Engineer: The target is a bacterial acyl carrier protein: MTPQDIREEILDILSDIAPDDDLSELQDDKSFREQMELDSMDFLDIVMELRKRHRIQIPEEDYPNLASMNSTVEYLEPRMKDIQKV

The starting antibody Fv, numbered sequentially along each chain, is: VH: EVQLVESGGGLVKPGGSLRLSCAASGFTFSAAIMHWVRQTPEKRLEWVATISIFFNDTYFPDSVKGRFTISRDNAKNSLYLQMNSLRAEDTAVYYCAREIITEGDDPAFLMDVWGQGTTVTVSS VL: DIVMTQTPLSLSVTPGQPASISCKSSQRIVNKSGDTRLNWYLQKPGQSPQLLIYYASNRYSGVPDRFSGSGSGTDFTLKISRVEAEDVGVYYCMQDFKYQYTFGGGTKVEIK

Co-folded model of the target and the binder:
């Protein structure tokens, strides 16, 4: 998956987790928590969904990388390079 | 061996305060979501507090919100519950419990290990 | 709050016979990923609760295969195919949908 494909995948996951938030104005360089009402359980759901959809194992020490769209895409790109968009 | 051991229970008058502790061993404590769950004399189970592994977020039901606080010390593998403004309805056995995410392709959140409990009695 | 209603309140079973416990939620507890957020616990006399079944139908590690869970949406069942003496205690369902944790009122299982 390309970085743009990964971004679209994360937006889809976020729309399921936070259906009341408007994601069209999401700023990729800001933390999700600055822009959305996400709690720590919501972030664990992102991790769970990535395991389910793409079999991506994210070790606990790497969870801080999921703080913004930019950091998430940067973290996932080498791990999803050979995964095809569905 | 995963173990959770609660302590600090006792008899306290209404309006009083009490601090419970939970000592954890046999797992990576910092990787676990931790909970307090109480069991009333009528044997009903009630969740009372959660502390997550992200952002130190804490969660409480309305029945204890503003009266109870939860904290953790990952260096000491310890979980705490500070209970203030205690009421007769807070009388219960208080359990600590861990919640983990399973490994593999179909992960799940499991509240799988509970301690033995510590008894809190709020009575005049 | 999501209310969990268990039936029956108590159950007296002849050893070796099956037992069935019902749990109903006041609303659906299935997330968009298809995870049914219903768990079953057993509290044996003098012990703390122990996990039996998670996500409606998955047996926790070390749980005998005579325990099975089923259901989706709002209606759930725990079955014990052949009740043994060690199965005595109070059974609770618990939901963890949307980070709220509520328990059923319990079902006491005794040997007849």
């Amino acid at each position: 998956m390309t970085p743009q494909d990964i971004r679209e995948e994360i937006l889809d996951i976020l729309s399921d987790i936070a259906p009341d938030d408007d994601l069209s104005e999401l700023q990729d360089d800001k933390s999700f928590r600055e822009q959305m009402e996400l709690d720590s359980m919501d972030f664990l759901d992102i991790v769970m969904e990535l395991r389910k959809r793409h079999r991506i194992q994210i070790p606990e020490e790497d969870y801080p990388n999921l703080a913004s769209m930019n950091s998430t895409v940067e973290y996932l790109e080498p791990r999803m390079k050979d995964i095809q968009k569905v | 061996e995963v173990q959770l051991v609660e302590s600090g229970g006792g008899l306290v008058k209404p309006g009083g305060s009490l601090r419970l502790s939970c000592a954890a061993s046999g797992f990576t404590f910092s990787a676990a979501i931790m909970h307090w769950v109480r069991q009333t004399p009528e044997k009903r189970l009630e969740w009372v507090a959660t502390i997550s592994i992200f952002f130190n977020d804490t969660y409480f039901p309305d029945s204890v919100k503003g009266r109870f606080t939860i904290s953790r010390d990952n260096a000491k593998n310890s979980l705490y519950l500070q209970m203030n403004s205690l009421r007769a309805e807070d009388t219960a056995v208080y359990y600590c419990a861990r919640e983990i995410i399973t490994e593999g392709d179909d992960p799940a959140f499991l509240m799988d290990v509970w301690g033995q409990g510590t008894t809190v009695t709020v009575s005049s | 709050d999501i209310v969990m209603t268990q039936t029956p309140l108590s159950l007296s079973v002849t050893p070796g016979q099956p037992a069935s416990i019902s749990c109903k939620s006041s609303q659906r507890i299935v997330n968009k990923s298809g995870d049914t957020r219903l768990n079953w616990y057993l509290q044996k006399p003098g012990q703390s609760p122990q996990l039996l079944i998670y996500y409606a139908s998955n047996r926790y590690s070390g749980v005998p295969d005579r325990f099975s869970g089923s259901g989706s949406g709002t209606d759930f069942t725990l079955k014990i195919s052949r009740v043994e003496a060690e199965d005595v205690g109070v059974y609770y369902c618990m939901q963890d949908f949307k980070y709220q944790y509520t328990f059923g009122g319990g079902t006491k299982v005794e040997i007849k």

Analyst: All structures and outcomes here come from prediction rather than measurement.

Engineer: What does heavy F109L do?

Analyst: It is predicted to bind better and becomes the running best. Phenylalanine touches target L44 and M48, while leucine keeps only M48, which heavy I101 now reaches too. A smaller hydrophobic side chain may let the loop settle around that methionine.

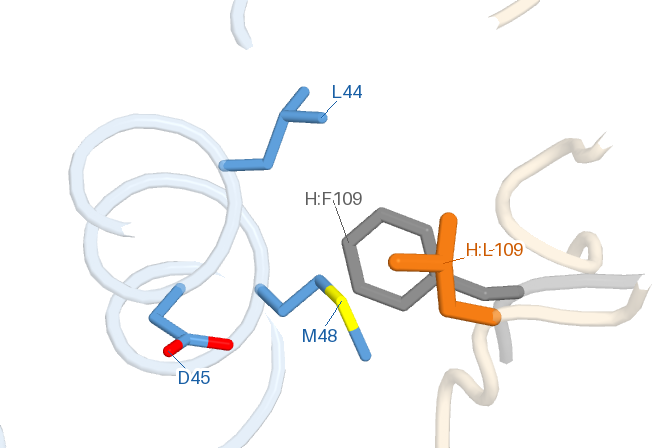
Heavy F109L, with the old side chain gray, the new one orange, and target L44, D45 and M48 blue. The close-ups each come from a single predicted structure, whose polar contacts are dashed; the description keeps to bonds found in a majority of the models.

Engineer: And heavy P107Q, in the same CDR-H3 loop?

Analyst: Predicted binding is worse, so proline stays. Glutamine still meets target R51 and K52 but misses M48, and heavy L109 loses M48 as well. Proline's ring may help seat the loop against this helix.

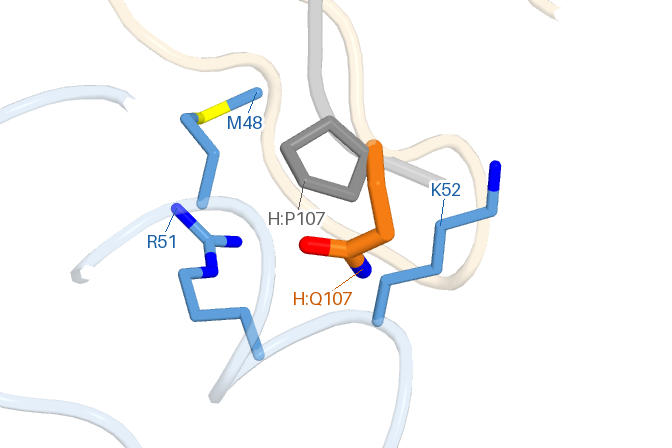
Heavy P107Q beside target M48, R51 and K52.

Engineer: How does heavy F55D fare in CDR-H2?

Analyst: It is predicted to bind worse. Phenylalanine lies against target R33, S40 and F43, whereas aspartate finds no lasting partner, even in positively charged R33. The broad ring seems more useful here than a negative charge.

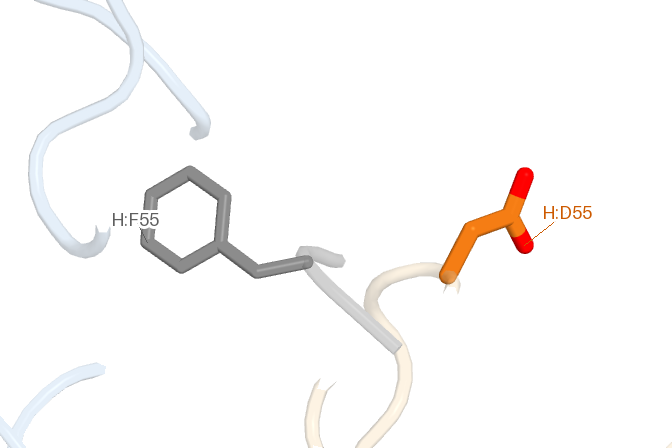
Heavy F55D, with the old binder overlaid on the new pose and no target residue near enough to draw.

Engineer: What about heavy F55E with heavy E103A?

Analyst: This design is also predicted to bind worse than the running best. Glutamate loses the ring's contacts, while heavy 103 only grazes target R51 before and after. The resemblance to heavy F55D suggests the missing ring is responsible, though the swaps are not separated.

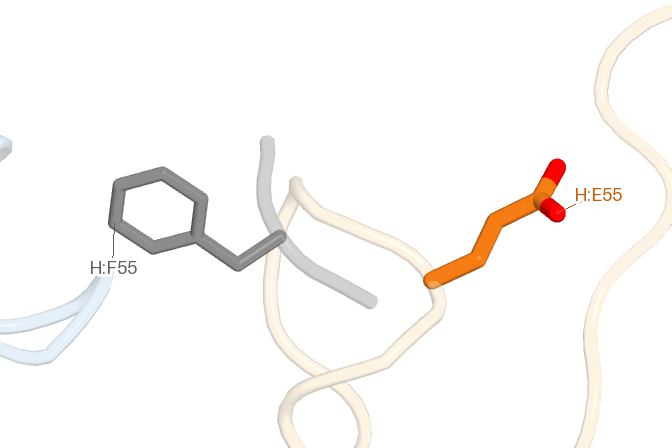
Heavy F55E, with the old binder overlaid on the new pose and no target residue within drawing range.

Engineer: Heavy D57L together with heavy G104R?

Analyst: The prediction is far worse binding. Heavy D57 had a salt bridge to target R33 and a hydrogen bond to the S40 backbone, while heavy G104 merely brushed target R51. Leucine's side chain can form neither bond, but the variant cannot be placed reliably, so neither swap can be singled out.

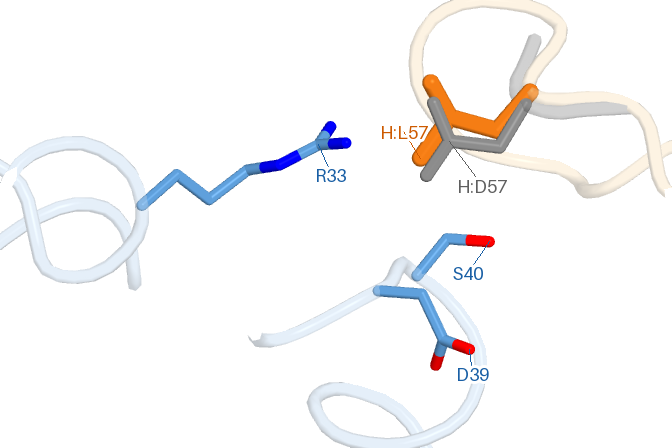
Heavy D57L overlaid on the earlier design's pose, near target R33, D39 and S40.

Engineer: What happens with heavy F54P?

Analyst: It is predicted to bind far better and joins heavy F109L in the running best. Proline keeps target F43 and Y63 and trades L44 for S40. Next door, heavy F55 gains contact with target D39 and a backbone hydrogen bond to S40. Some other contacts disappear, but the compact, rigid residue may shape CDR-H2 to fit the start of this helix.

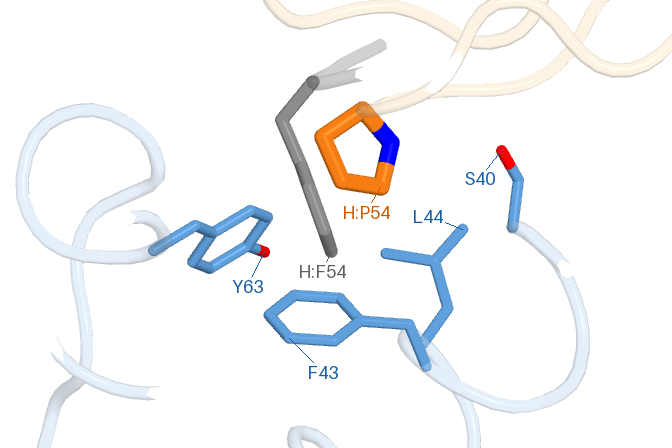
Heavy F54P among target S40, F43, L44 and Y63.

Engineer: How about heavy F55H plus heavy D105E?

Analyst: That pair is predicted to bind far worse. Histidine retains target R33 and the backbone bond to S40 but no longer rests against D39, S40 or F43. Glutamate preserves the salt bridge from heavy 105 to target R55. The smaller, more polar ring is the likelier cause, although it is not isolated.

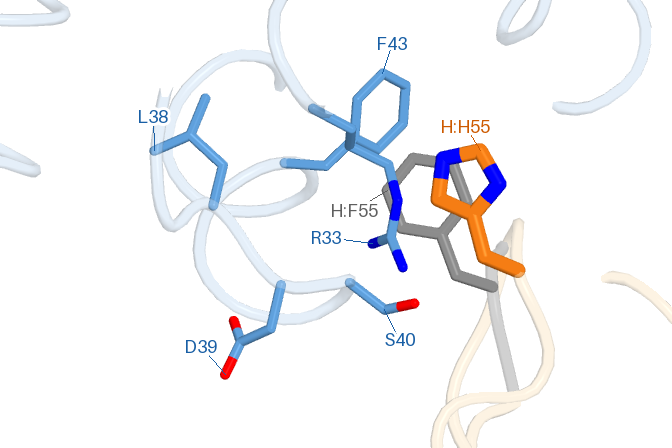
Heavy F55H with target R33, L38, D39, S40 and F43.

Engineer: And heavy D105Q alone?

Analyst: Predicted binding is about the same, and the running best keeps aspartate. Glutamine still touches target R55 without the salt bridge, suggesting that this charge pair adds little.

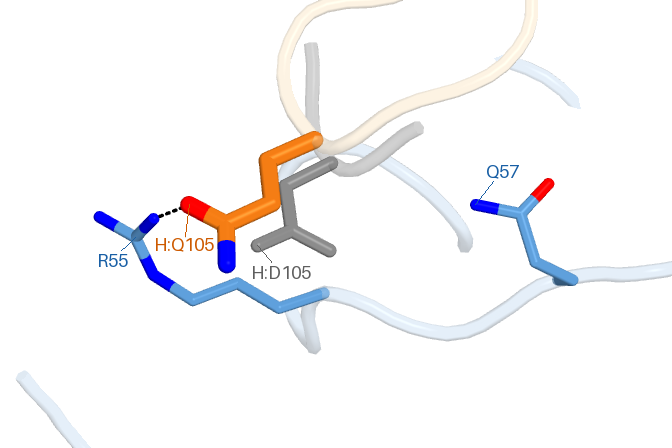
Heavy D105Q near target R55 and Q57.

Engineer: What comes of heavy I53Q with heavy P107Y?

Analyst: They are predicted to bind far worse. Isoleucine sat against target L44, which glutamine only skims. Tyrosine keeps target R51 and K52 but gives up M48. Both swaps remove hydrophobic contact along the same helix, so either or both could be responsible.

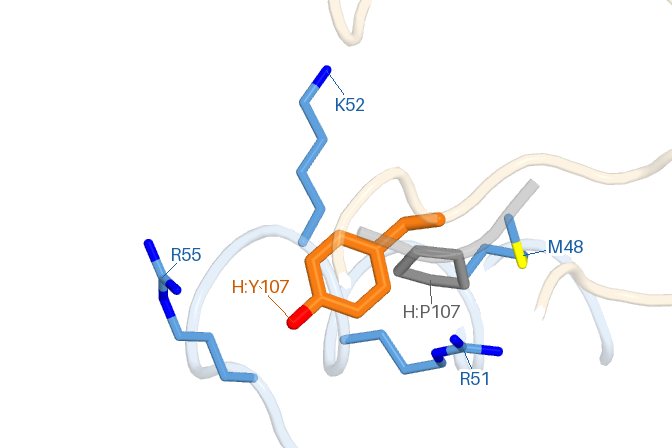
Heavy P107Y beside target M48, R51, K52 and R55.

Engineer: Heavy G104N and heavy D106I?

Analyst: Predicted binding hardly changes, and neither is kept. Heavy 104 holds its backbone hydrogen bond to target R51 but loses the one to Q57. Heavy 106 stays peripheral, brushing target R51 instead of K52, which may explain why such different chemistry is tolerated.

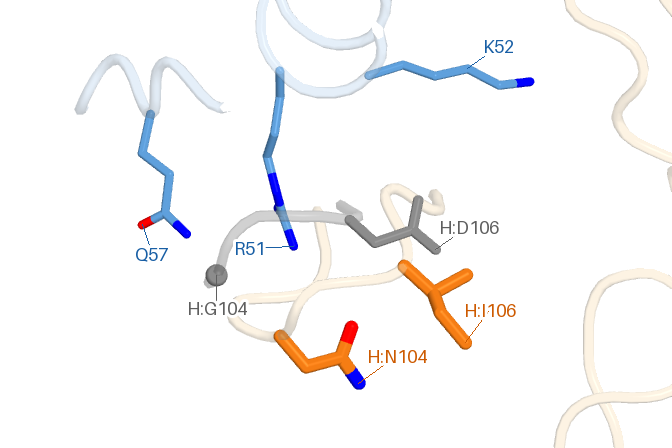
Heavy G104N and D106I with target R51, K52 and Q57.

Engineer: What about heavy P54Q with light K32R?

Analyst: This design is predicted to bind far worse. Glutamine makes a backbone hydrogen bond to target S40 and keeps Y63 but loses F43, while its neighbours lose target L44 and D39. Arginine retains lysine's bond to the target D16 backbone and adds contact there. That points toward losing proline as the cause, without proving it.

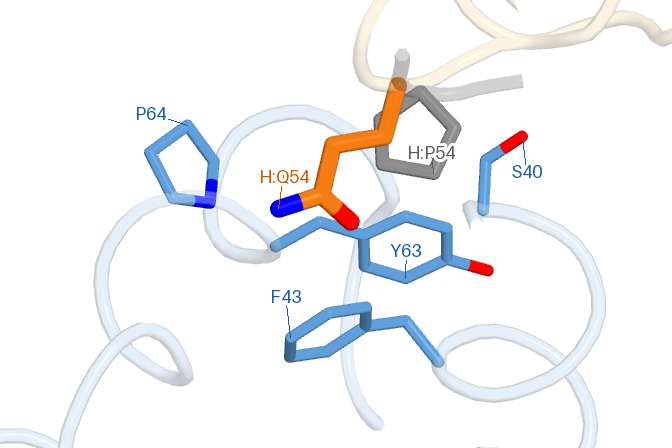
Heavy P54Q among target S40, F43, Y63 and P64.

Engineer: How does heavy S52I do?

Analyst: Worse binding is predicted. Serine touches target M41, and isoleucine adds contact and a backbone hydrogen bond with S40. Elsewhere, however, heavy Y59 eases off target D39, light Y99 eases off target D45, and heavy G104 loses its bond to target Q57. The extra bulk may shift the wider interface.

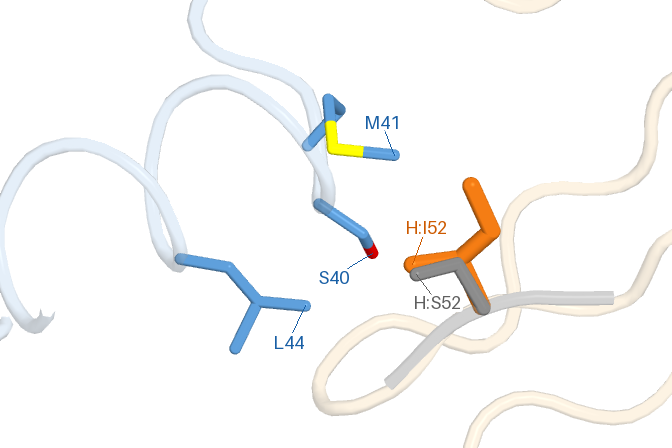
Heavy S52I next to target S40, M41 and L44.

Engineer: And light K32F with light Y99R?

Analyst: The pair is predicted to bind better, and both enter the running best. In CDR-L1, phenylalanine replaces lysine's hydrogen bond to the target D16 backbone with contact across D16, I17, D45 and E49. In CDR-L3, arginine gives up tyrosine's hydrogen bond to target D45, keeps M41 and forms salt bridges with D39 and D42. Broader coverage and charge matching could each help, but their shares are unknown.

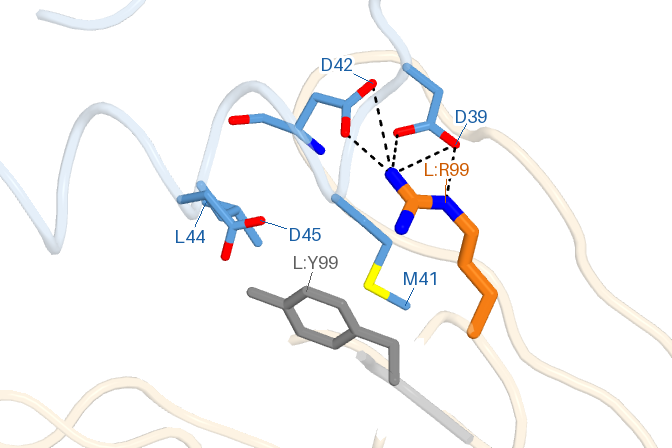
Light Y99R with target D39, M41, D42, L44 and D45.

Engineer: What do heavy P107E and light Y101W give?

Analyst: They are predicted to bind about as well, so the running best stands. Glutamate loses target M48, keeps R51 and K52, and forms a salt bridge with R55. Tryptophan scarcely reaches target M41, which tyrosine touched. The new bridge and hydrogen bonds gained elsewhere may offset those losses.

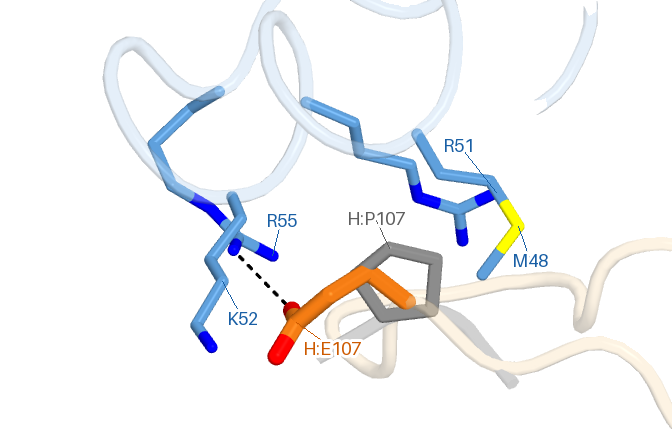
Heavy P107E beside target M48, R51, K52 and R55.

Engineer: Heavy G104L?

Analyst: Predicted binding stays level, and glycine remains. The hydrogen bond to target R51 survives, presumably because it uses the binder's backbone and needs no particular side chain.

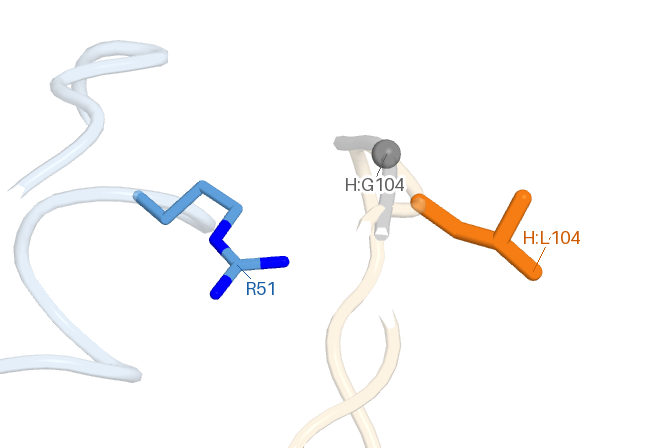
Heavy G104L near target R51.

Engineer: How about heavy T102W with heavy L109F?

Analyst: There is little predicted difference, and neither is carried forward. Tryptophan loses threonine's backbone bond to target R51, but heavy E103 picks one up. Phenylalanine again touches target L44 as well as M48. Leucine was favored as a single swap, and the contacts do not settle why reversing it is tolerated here.

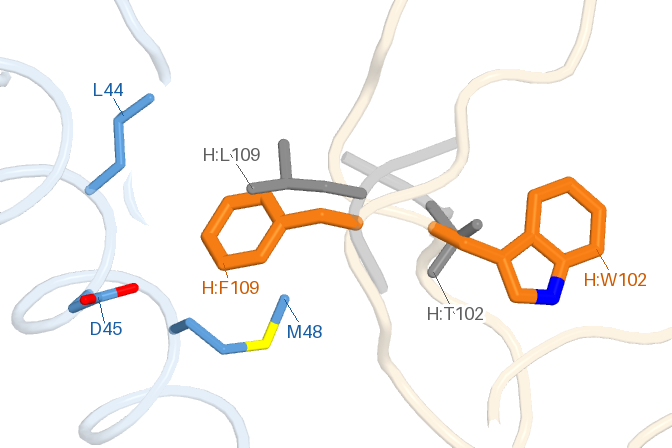
Heavy L109F and T102W with target L44, D45 and M48.

Engineer: What does heavy D105Q do on this running best?

Analyst: Once more it is predicted to bind about the same, so aspartate stays. Contact with target R55 persists without the salt bridge, which again looks dispensable.

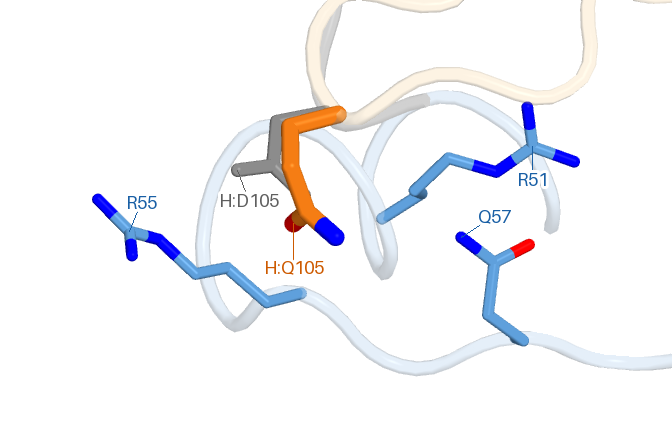
Heavy D105Q near target R51, R55 and Q57.

Engineer: Which design is best overall?

Analyst: The one with heavy F54P, heavy F109L, light K32F and light Y99R, which is predicted to bind far better than the start: VH: EVQLVESGGGLVKPGGSLRLSCAASGFTFSAAIMHWVRQTPEKRLEWVATISIPFNDTYFPDSVKGRFTISRDNAKNSLYLQMNSLRAEDTAVYYCAREIITEGDDPALLMDVWGQGTTVTVSS VL: DIVMTQTPLSLSVTPGQPASISCKSSQRIVNFSGDTRLNWYLQKPGQSPQLLIYYASNRYSGVPDRFSGSGSGTDFTLKISRVEAEDVGVYYCMQDFKRQYTFGGGTKVEIK

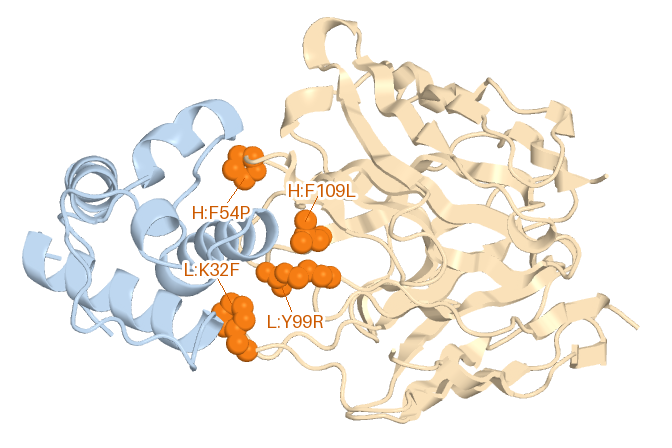
The whole final complex, with the target pale blue, the binder pale orange and side chains that differ from the start as orange spheres.

Engineer: What does this target want from a binder?

Analyst: The predictions favor a close, largely hydrophobic fit along the target helix from S40 to K52. That means proline at heavy 54 and phenylalanine at heavy 55 around target S40 and F43, a small residue at heavy 52, and leucine at heavy 109 and proline at heavy 107 against target M48. On evidence from paired swaps only, they also favor hydrophobic heavy I53 at target L44, hydrogen-bonding heavy D57 at target S40, aromatic light F32 near target I17, and positive light R99 facing target D39 and D42.

They disfavor acidic residues at heavy 55, a bulky branch at heavy 52, and giving up heavy 107's contact with target M48 without compensation. Heavy 104 accepts asparagine or leucine, heavy 105 glutamine and heavy 106 isoleucine, all without predicted gain.